An antibody Fv against a putative nucleotidyltransferase from Algoriphagus

Target: MIRFGLTDKVIKSLNRVFQLHPNVERVIIYGSRAKGNFLPNSDIDLVIQGENVNFSELLEIENELDELLLPYQIDLSLFHFLSSSKDLLGHIERVGKTFFKKNSLKIEA

Starting Fv: VH: QVQLQESGPGLVKPSQTLSLTCTVSAYSITSGYYWNWIRQHPGKGLEWIGYIGSSGSTNYNPSLKSRVTISRDTSKNQFSLKLSSVTAADTAVYYCARGLRRHPFDSWGQGTTLTVSS VL: DIQMTQSPSSLSASVGDRVTITCRASQNIKFKLAWYQQKPGKVPKPLIYSASSLLSGVPSRFSGSGSGTDFTLTISSLQPEDVATYFCHQSRSYPRTFGAGTKLELK

The site spanned helices and strands of the target. It combined hydrophobic residues (Phe55, Leu58, Leu59, Phe81, Leu88), acids (Asp43, Asp45, Glu60, Glu62, Asp66, Glu67, Asp75) and neutral polar groups (Asn63, Ser84, Ser85). Antibody residues are marked heavy or light and numbered sequentially along each chain; unmarked residues belong to the target.

All structures and binding effects were computed, not measured. The starting Fv had no reliable pose, and each step was made on the running best and compared with it.

1. Heavy His103→Gln / light Lys30→Arg ranked better and became the running best. A credible pose emerged, with heavy Gln103 in CDR-H3 lying against Leu59 and hydrogen-bonding to Glu62 and the Leu76 backbone. Light Arg30 in CDR-L1 formed salt bridges with Asp45 and Asp75. Both the flexible amide and the broad guanidinium suited their partners, so either could have helped.

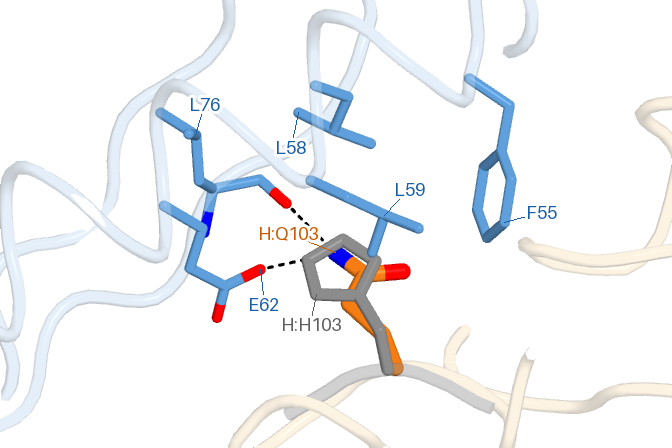
Heavy His103→Gln near target Leu59, Glu62 and Leu76, with the old side chain gray, the new one orange and target residues blue. Dashes in these pictures mark polar contacts in a single prediction; a bond that most other predictions lack is treated as absent in the text.

2. Heavy Ser31→Gly / Tyr33→Gln ranked worse and was dropped. In CDR-H1, heavy Ser31 had only grazed the target, whereas heavy Tyr33 had rested on Leu59 and Asn63. The variant could not be placed reliably, leaving the cause uncertain.

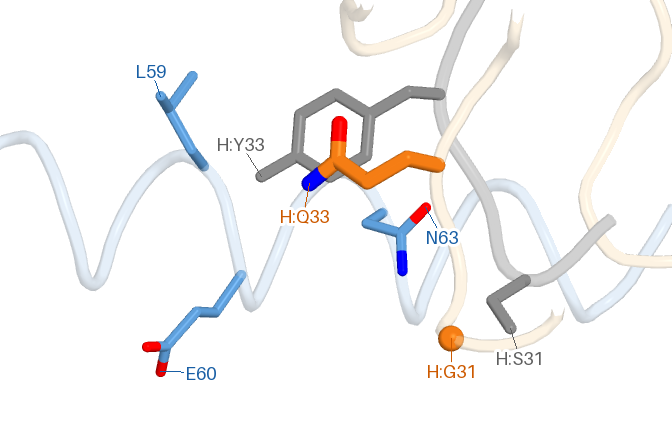
Heavy Ser31→Gly / Tyr33→Gln with target Leu59, Glu60 and Asn63.

3. Heavy Tyr33→Asn / Arg102→Leu / light Phe31→Asn / Tyr49→Trp ranked lower and was discarded. Again no dependable pose resulted. Leucine could not replace the salt bridge from heavy Arg102 to Asp43, and asparagine seemed a poor substitute for light Phe31 against Leu82 and Leu88. Light Tyr49, a framework residue, had covered Phe55 and Phe81.

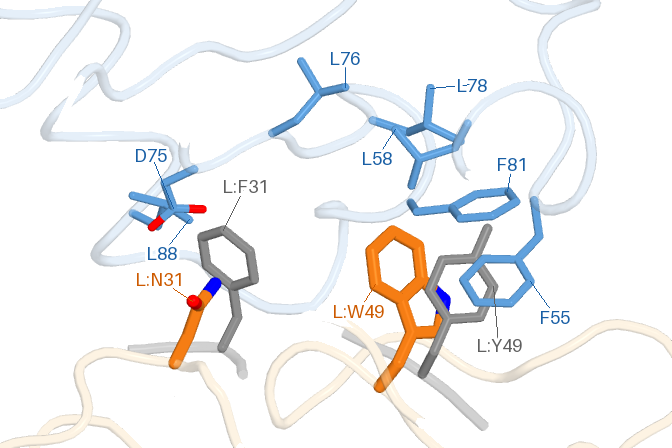
Light Phe31→Asn / Tyr49→Trp with target Phe55, Phe81 and Leu88.

4. With heavy Leu100→Gly, predicted affinity was far higher, and the change was kept. The leucine had packed against Leu59, Glu62 and Asn63, while glycine made only glancing contact. Its CDR-H3 neighbors gained, however: the heavy Arg101 backbone bonded to Glu62, heavy Gln103 reached Leu58, and heavy Asp106 met Phe55. Removing bulk probably let the loop settle against the helix.

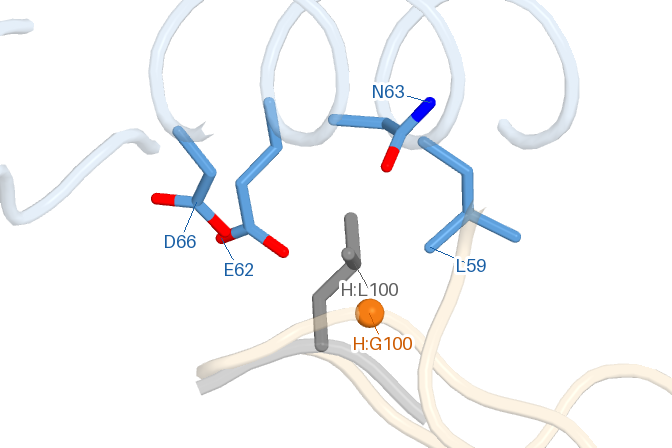
Heavy Leu100→Gly beside target Leu59, Glu62 and Asn63.

5. Heavy Asp106→Ile / light Tyr49→Arg ranked worse and was set aside. The isoleucine retained Leu59 but lost Phe55. Light Arg49 paired with Glu62, giving up the tyrosine's packing on Leu58 and Leu78. The pose shifted, and heavy Arg101 and Arg102 lost their backbone bonds to Glu62, suggesting that the new salt bridge came at CDR-H3's expense.

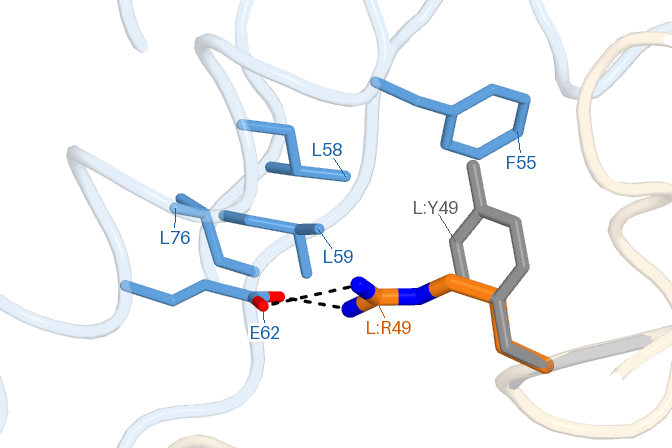
Light Tyr49→Arg near target Phe55, Leu58 and Glu62, with the old binder laid onto the new pose.

6. Heavy Tyr33→Phe / Tyr34→Asn / light Lys32→Thr / Tyr49→Met ranked far lower and was not retained. Light Lys32 had bound Asp75 and the Leu76 backbone; short, neutral threonine kept neither bond, plausibly the main cost. Light Met49 still packed on Phe55 but lost the hydrogen bond to its backbone. Heavy Phe33 stayed on Leu59, and heavy Asn34 found no stable partner.

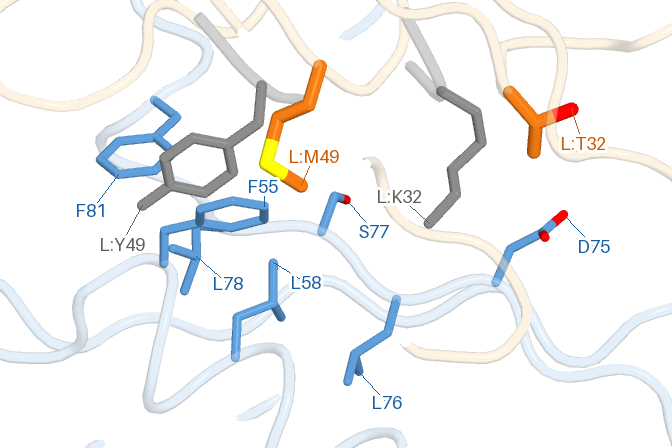
Light Lys32→Thr / Tyr49→Met with target Phe55, Asp75 and Leu76.

7. Heavy Tyr33→Gly / light Lys32→Arg ranked higher and was carried forward. Light Arg32 preserved the lysine's bonds to Asp75 and Leu76, and its larger head group also reached Ser77. Glycine surrendered the ring's packing, but in the shifted pose heavy Tyr27 engaged Ser56 and Glu60, and heavy Ser54 bonded to Asn63. The heavy Tyr33 ring was evidently dispensable in this combination.

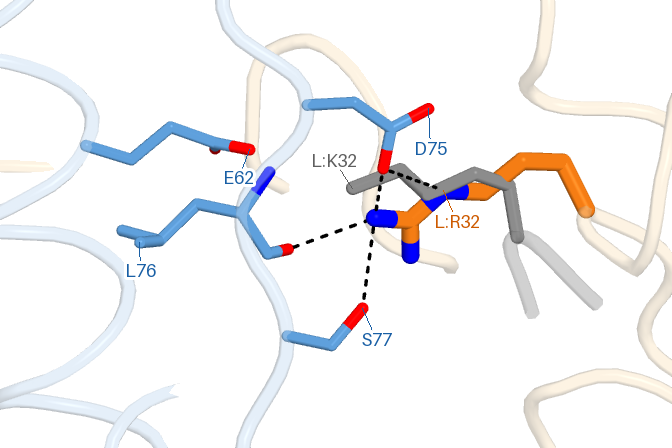
Light Lys32→Arg with target Asp75, Leu76 and Ser77.

8. Predicted affinity was far lower for heavy Tyr27→Arg / Gly100→Arg, and the running best stood. No trustworthy pose remained. Heavy Tyr27 had bonded to Glu60, and heavy Gly100 had lain close to Leu59 and Glu62. Despite the nearby acids, arginine may have restored the crowding relieved in step 4.

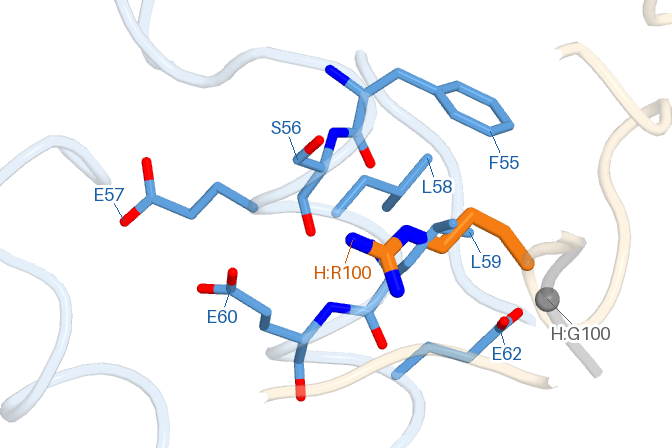
Heavy Gly100→Arg near target Leu59 and Glu62, with the variant laid onto the earlier pose.

9. Heavy Tyr27→Met / light Tyr49→Leu ranked worse and was dropped. Light Leu49 packed on Phe55 and Phe81, improving on the tyrosine's marginal contact in this pose. Heavy Met27, however, lacked a hydroxyl for Glu60 and left Ser56 as well, which may have outweighed that gain.

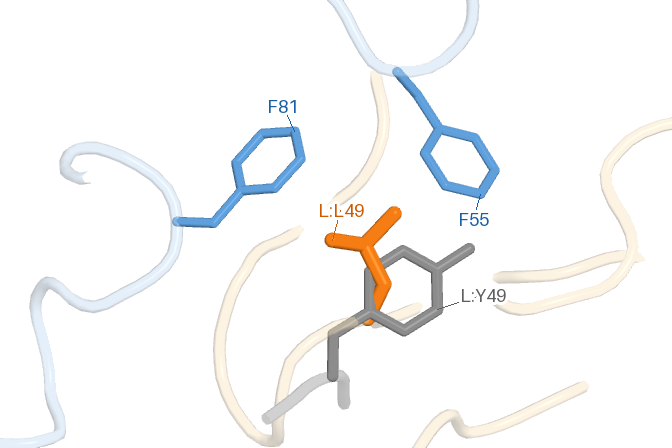
Light Tyr49→Leu against target Phe55 and Phe81.

10. Heavy Ser31→Glu / light Arg32→Pro ranked far worse and was discarded. The glutamate put negative charge beside Glu60, where serine had made little contact. Proline, with neither charge nor a hydrogen-bond donor, lost the arginine's bonds to Asp75, Leu76 and Ser77. Both changes looked unfavorable.

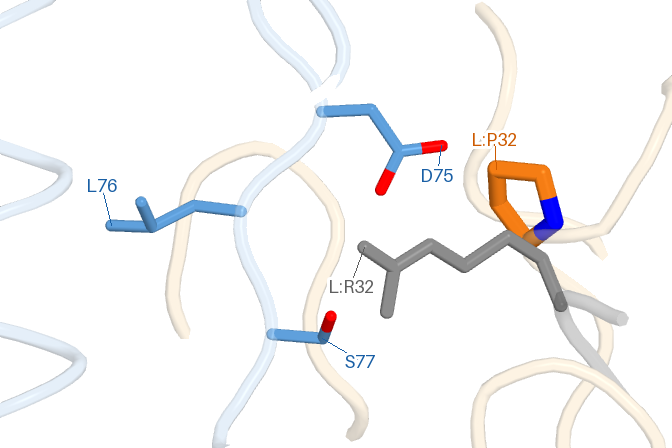
Light Arg32→Pro with target Asp75, Leu76 and Ser77.

11. For heavy Tyr27→Leu / Arg101→Lys / Arg102→Lys / light Leu54→Arg, predicted affinity was lower, so the running best remained. Heavy Lys101 maintained the salt bridge to Asp66, but heavy Lys102 lost those to Asp43 and Asp75. Charge alone apparently could not replace a guanidinium spanning neighboring acids. Heavy Leu27 also disengaged, while light position 54 stayed peripheral.

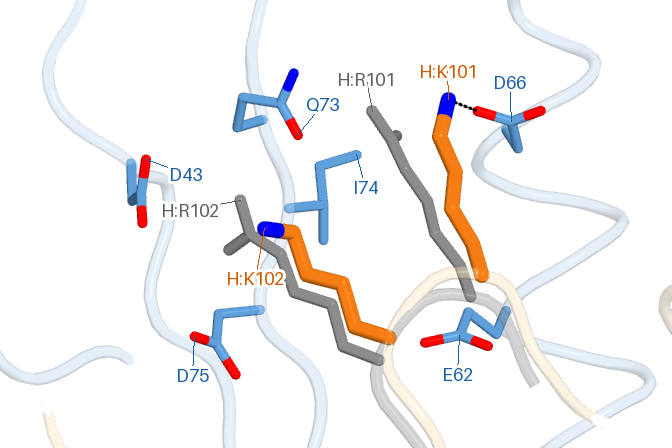
Heavy Arg101→Lys / Arg102→Lys with target Asp43, Asp66 and Asp75.

12. Heavy Arg101→Asn / light Ser53→Thr ranked about the same and was not adopted. The asparagine exchanged the Asp66 salt bridge for a hydrogen bond and kept the backbone bond to Glu62, suggesting that charge was optional there. In CDR-L2, light Thr53 gained packing on Phe81 but lost the bond to Ser85.

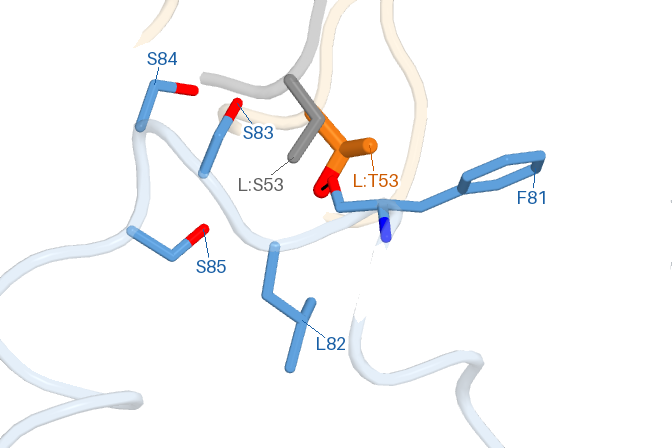
Light Ser53→Thr near target Phe81 and Ser85.

13. Heavy Arg101→Ser / light Phe31→Tyr / Ser53→Tyr / Ser93→Asn ranked better and became the running best. Light Tyr31 stayed on Leu88 while its added hydroxyl bonded to Ser85. Light Tyr53 traded the serine's hydrogen bonds for packing on His80 and Phe81. Heavy Ser101 released Asp66 and Gln73 but held Glu62, and light position 93 remained without steady contact. The tyrosines were plausible contributors, though neither was tested alone.

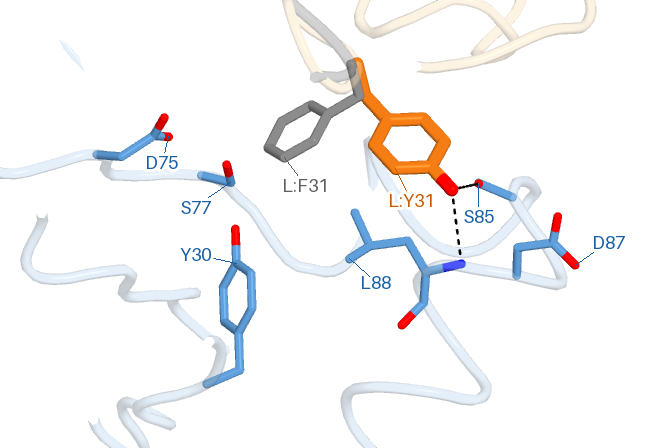
Light Phe31→Tyr with target Ser85, Asp87 and Leu88.

14. Heavy Asp106→Met / light Ser52→Tyr ranked lower and was set aside. Methionine packed on Phe55 as aspartate had, but nearby heavy Pro104 lost that contact. Light Tyr52 leaned on Ser85 and forfeited the side-chain hydrogen bond to Ser84. A small hydroxyl-bearing residue may have suited this polar loop better.

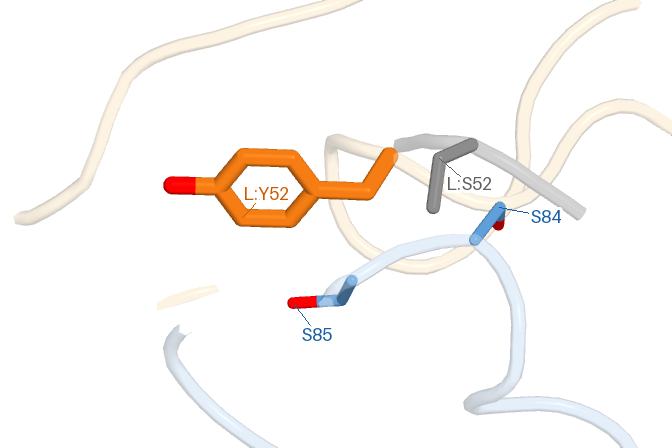
Light Ser52→Tyr beside target Ser84 and Ser85.

15. Predicted affinity was essentially unchanged by heavy Tyr34→His / Ser101→Lys, and the running best was retained. The lysine restored bonds to Asp66 and Gln73, while the shorter histidine lost the tyrosine's hold on Asn63 and Asp66. Gain and loss may have cancelled.

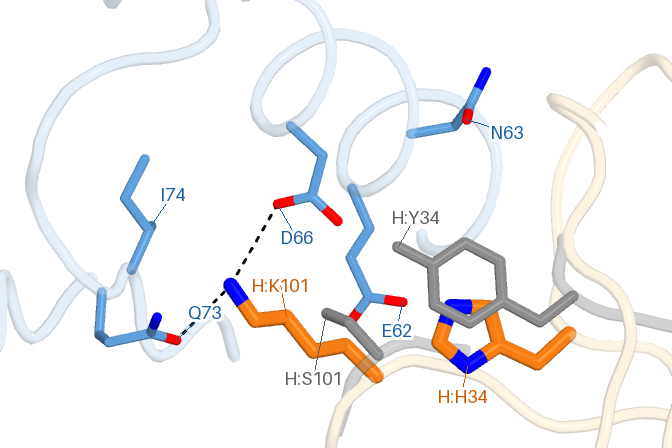
Heavy Tyr34→His / Ser101→Lys with target Asn63, Asp66 and Gln73.

16. Heavy Ser31→Lys / Ser54→Asn / Gly99→Phe / light Tyr31→Phe ranked far lower and was dropped. The pose became too uncertain to assign a cause. The changes removed the hydroxyls that had bonded to Asn63 and Ser85, and a ring at heavy position 99 may have crowded Leu59.

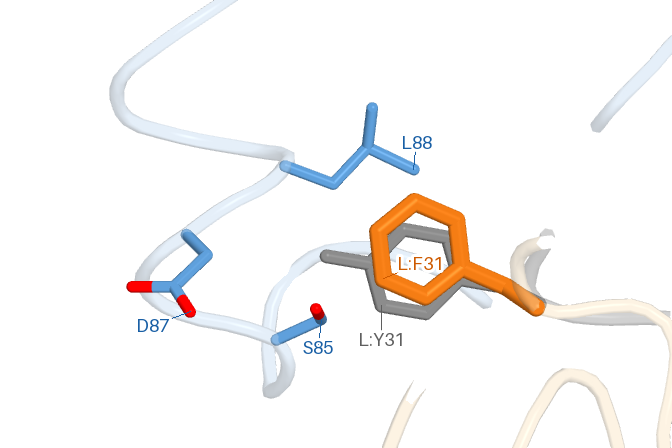
Light Tyr31→Phe near target Ser85 and Leu88, with the variant laid onto the earlier pose.

The best design overall came from step 13 and included the changes from steps 1, 4 and 7. It ranked far better than the start, with a confidently modelled interface.

Final Fv: VH: QVQLQESGPGLVKPSQTLSLTCTVSAYSITSGGYWNWIRQHPGKGLEWIGYIGSSGSTNYNPSLKSRVTISRDTSKNQFSLKLSSVTAADTAVYYCARGGSRQPFDSWGQGTTLTVSS VL: DIQMTQSPSSLSASVGDRVTITCRASQNIRYRLAWYQQKPGKVPKPLIYSASYLLSGVPSRFSGSGSGTDFTLTISSLQPEDVATYFCHQSRNYPRTFGAGTKLELK

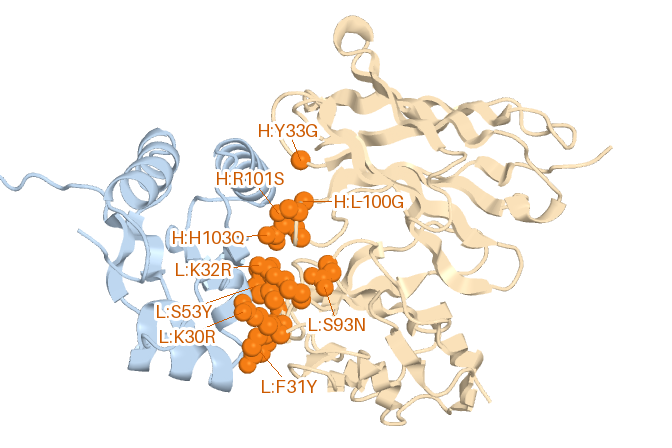
The final complex, with the target pale blue, the Fv pale orange and side chains that differ from the start as orange spheres.

The predictions favored arginines at light 30, 32 and 92 and heavy 102, gathered around Asp43, Asp45 and Asp75. They also favored a close-fitting CDR-H3, with glycine at heavy 100, backbone bonds from heavy 101 and 102 to Glu62, and glutamine at heavy 103 linking Glu62 to the Leu76 backbone. Heavy 101 tolerated neutral side chains. Around this core, tyrosines served at heavy 27 (Glu60), heavy 34 (Asp66), light 31 (Ser85, Leu88), light 49 (Phe55) and light 53 (His80, Phe81), with serine at light 52 (Ser84).

The predictions disfavored bulk at heavy 100, and probably also bulk at heavy 99, an acid beside Glu60, and replacement of heavy Tyr27, heavy Arg102 or the positive charge at light 32. Only the glycine at heavy 100 was tested in isolation; the other preferences were inferred from grouped changes and modelled contacts.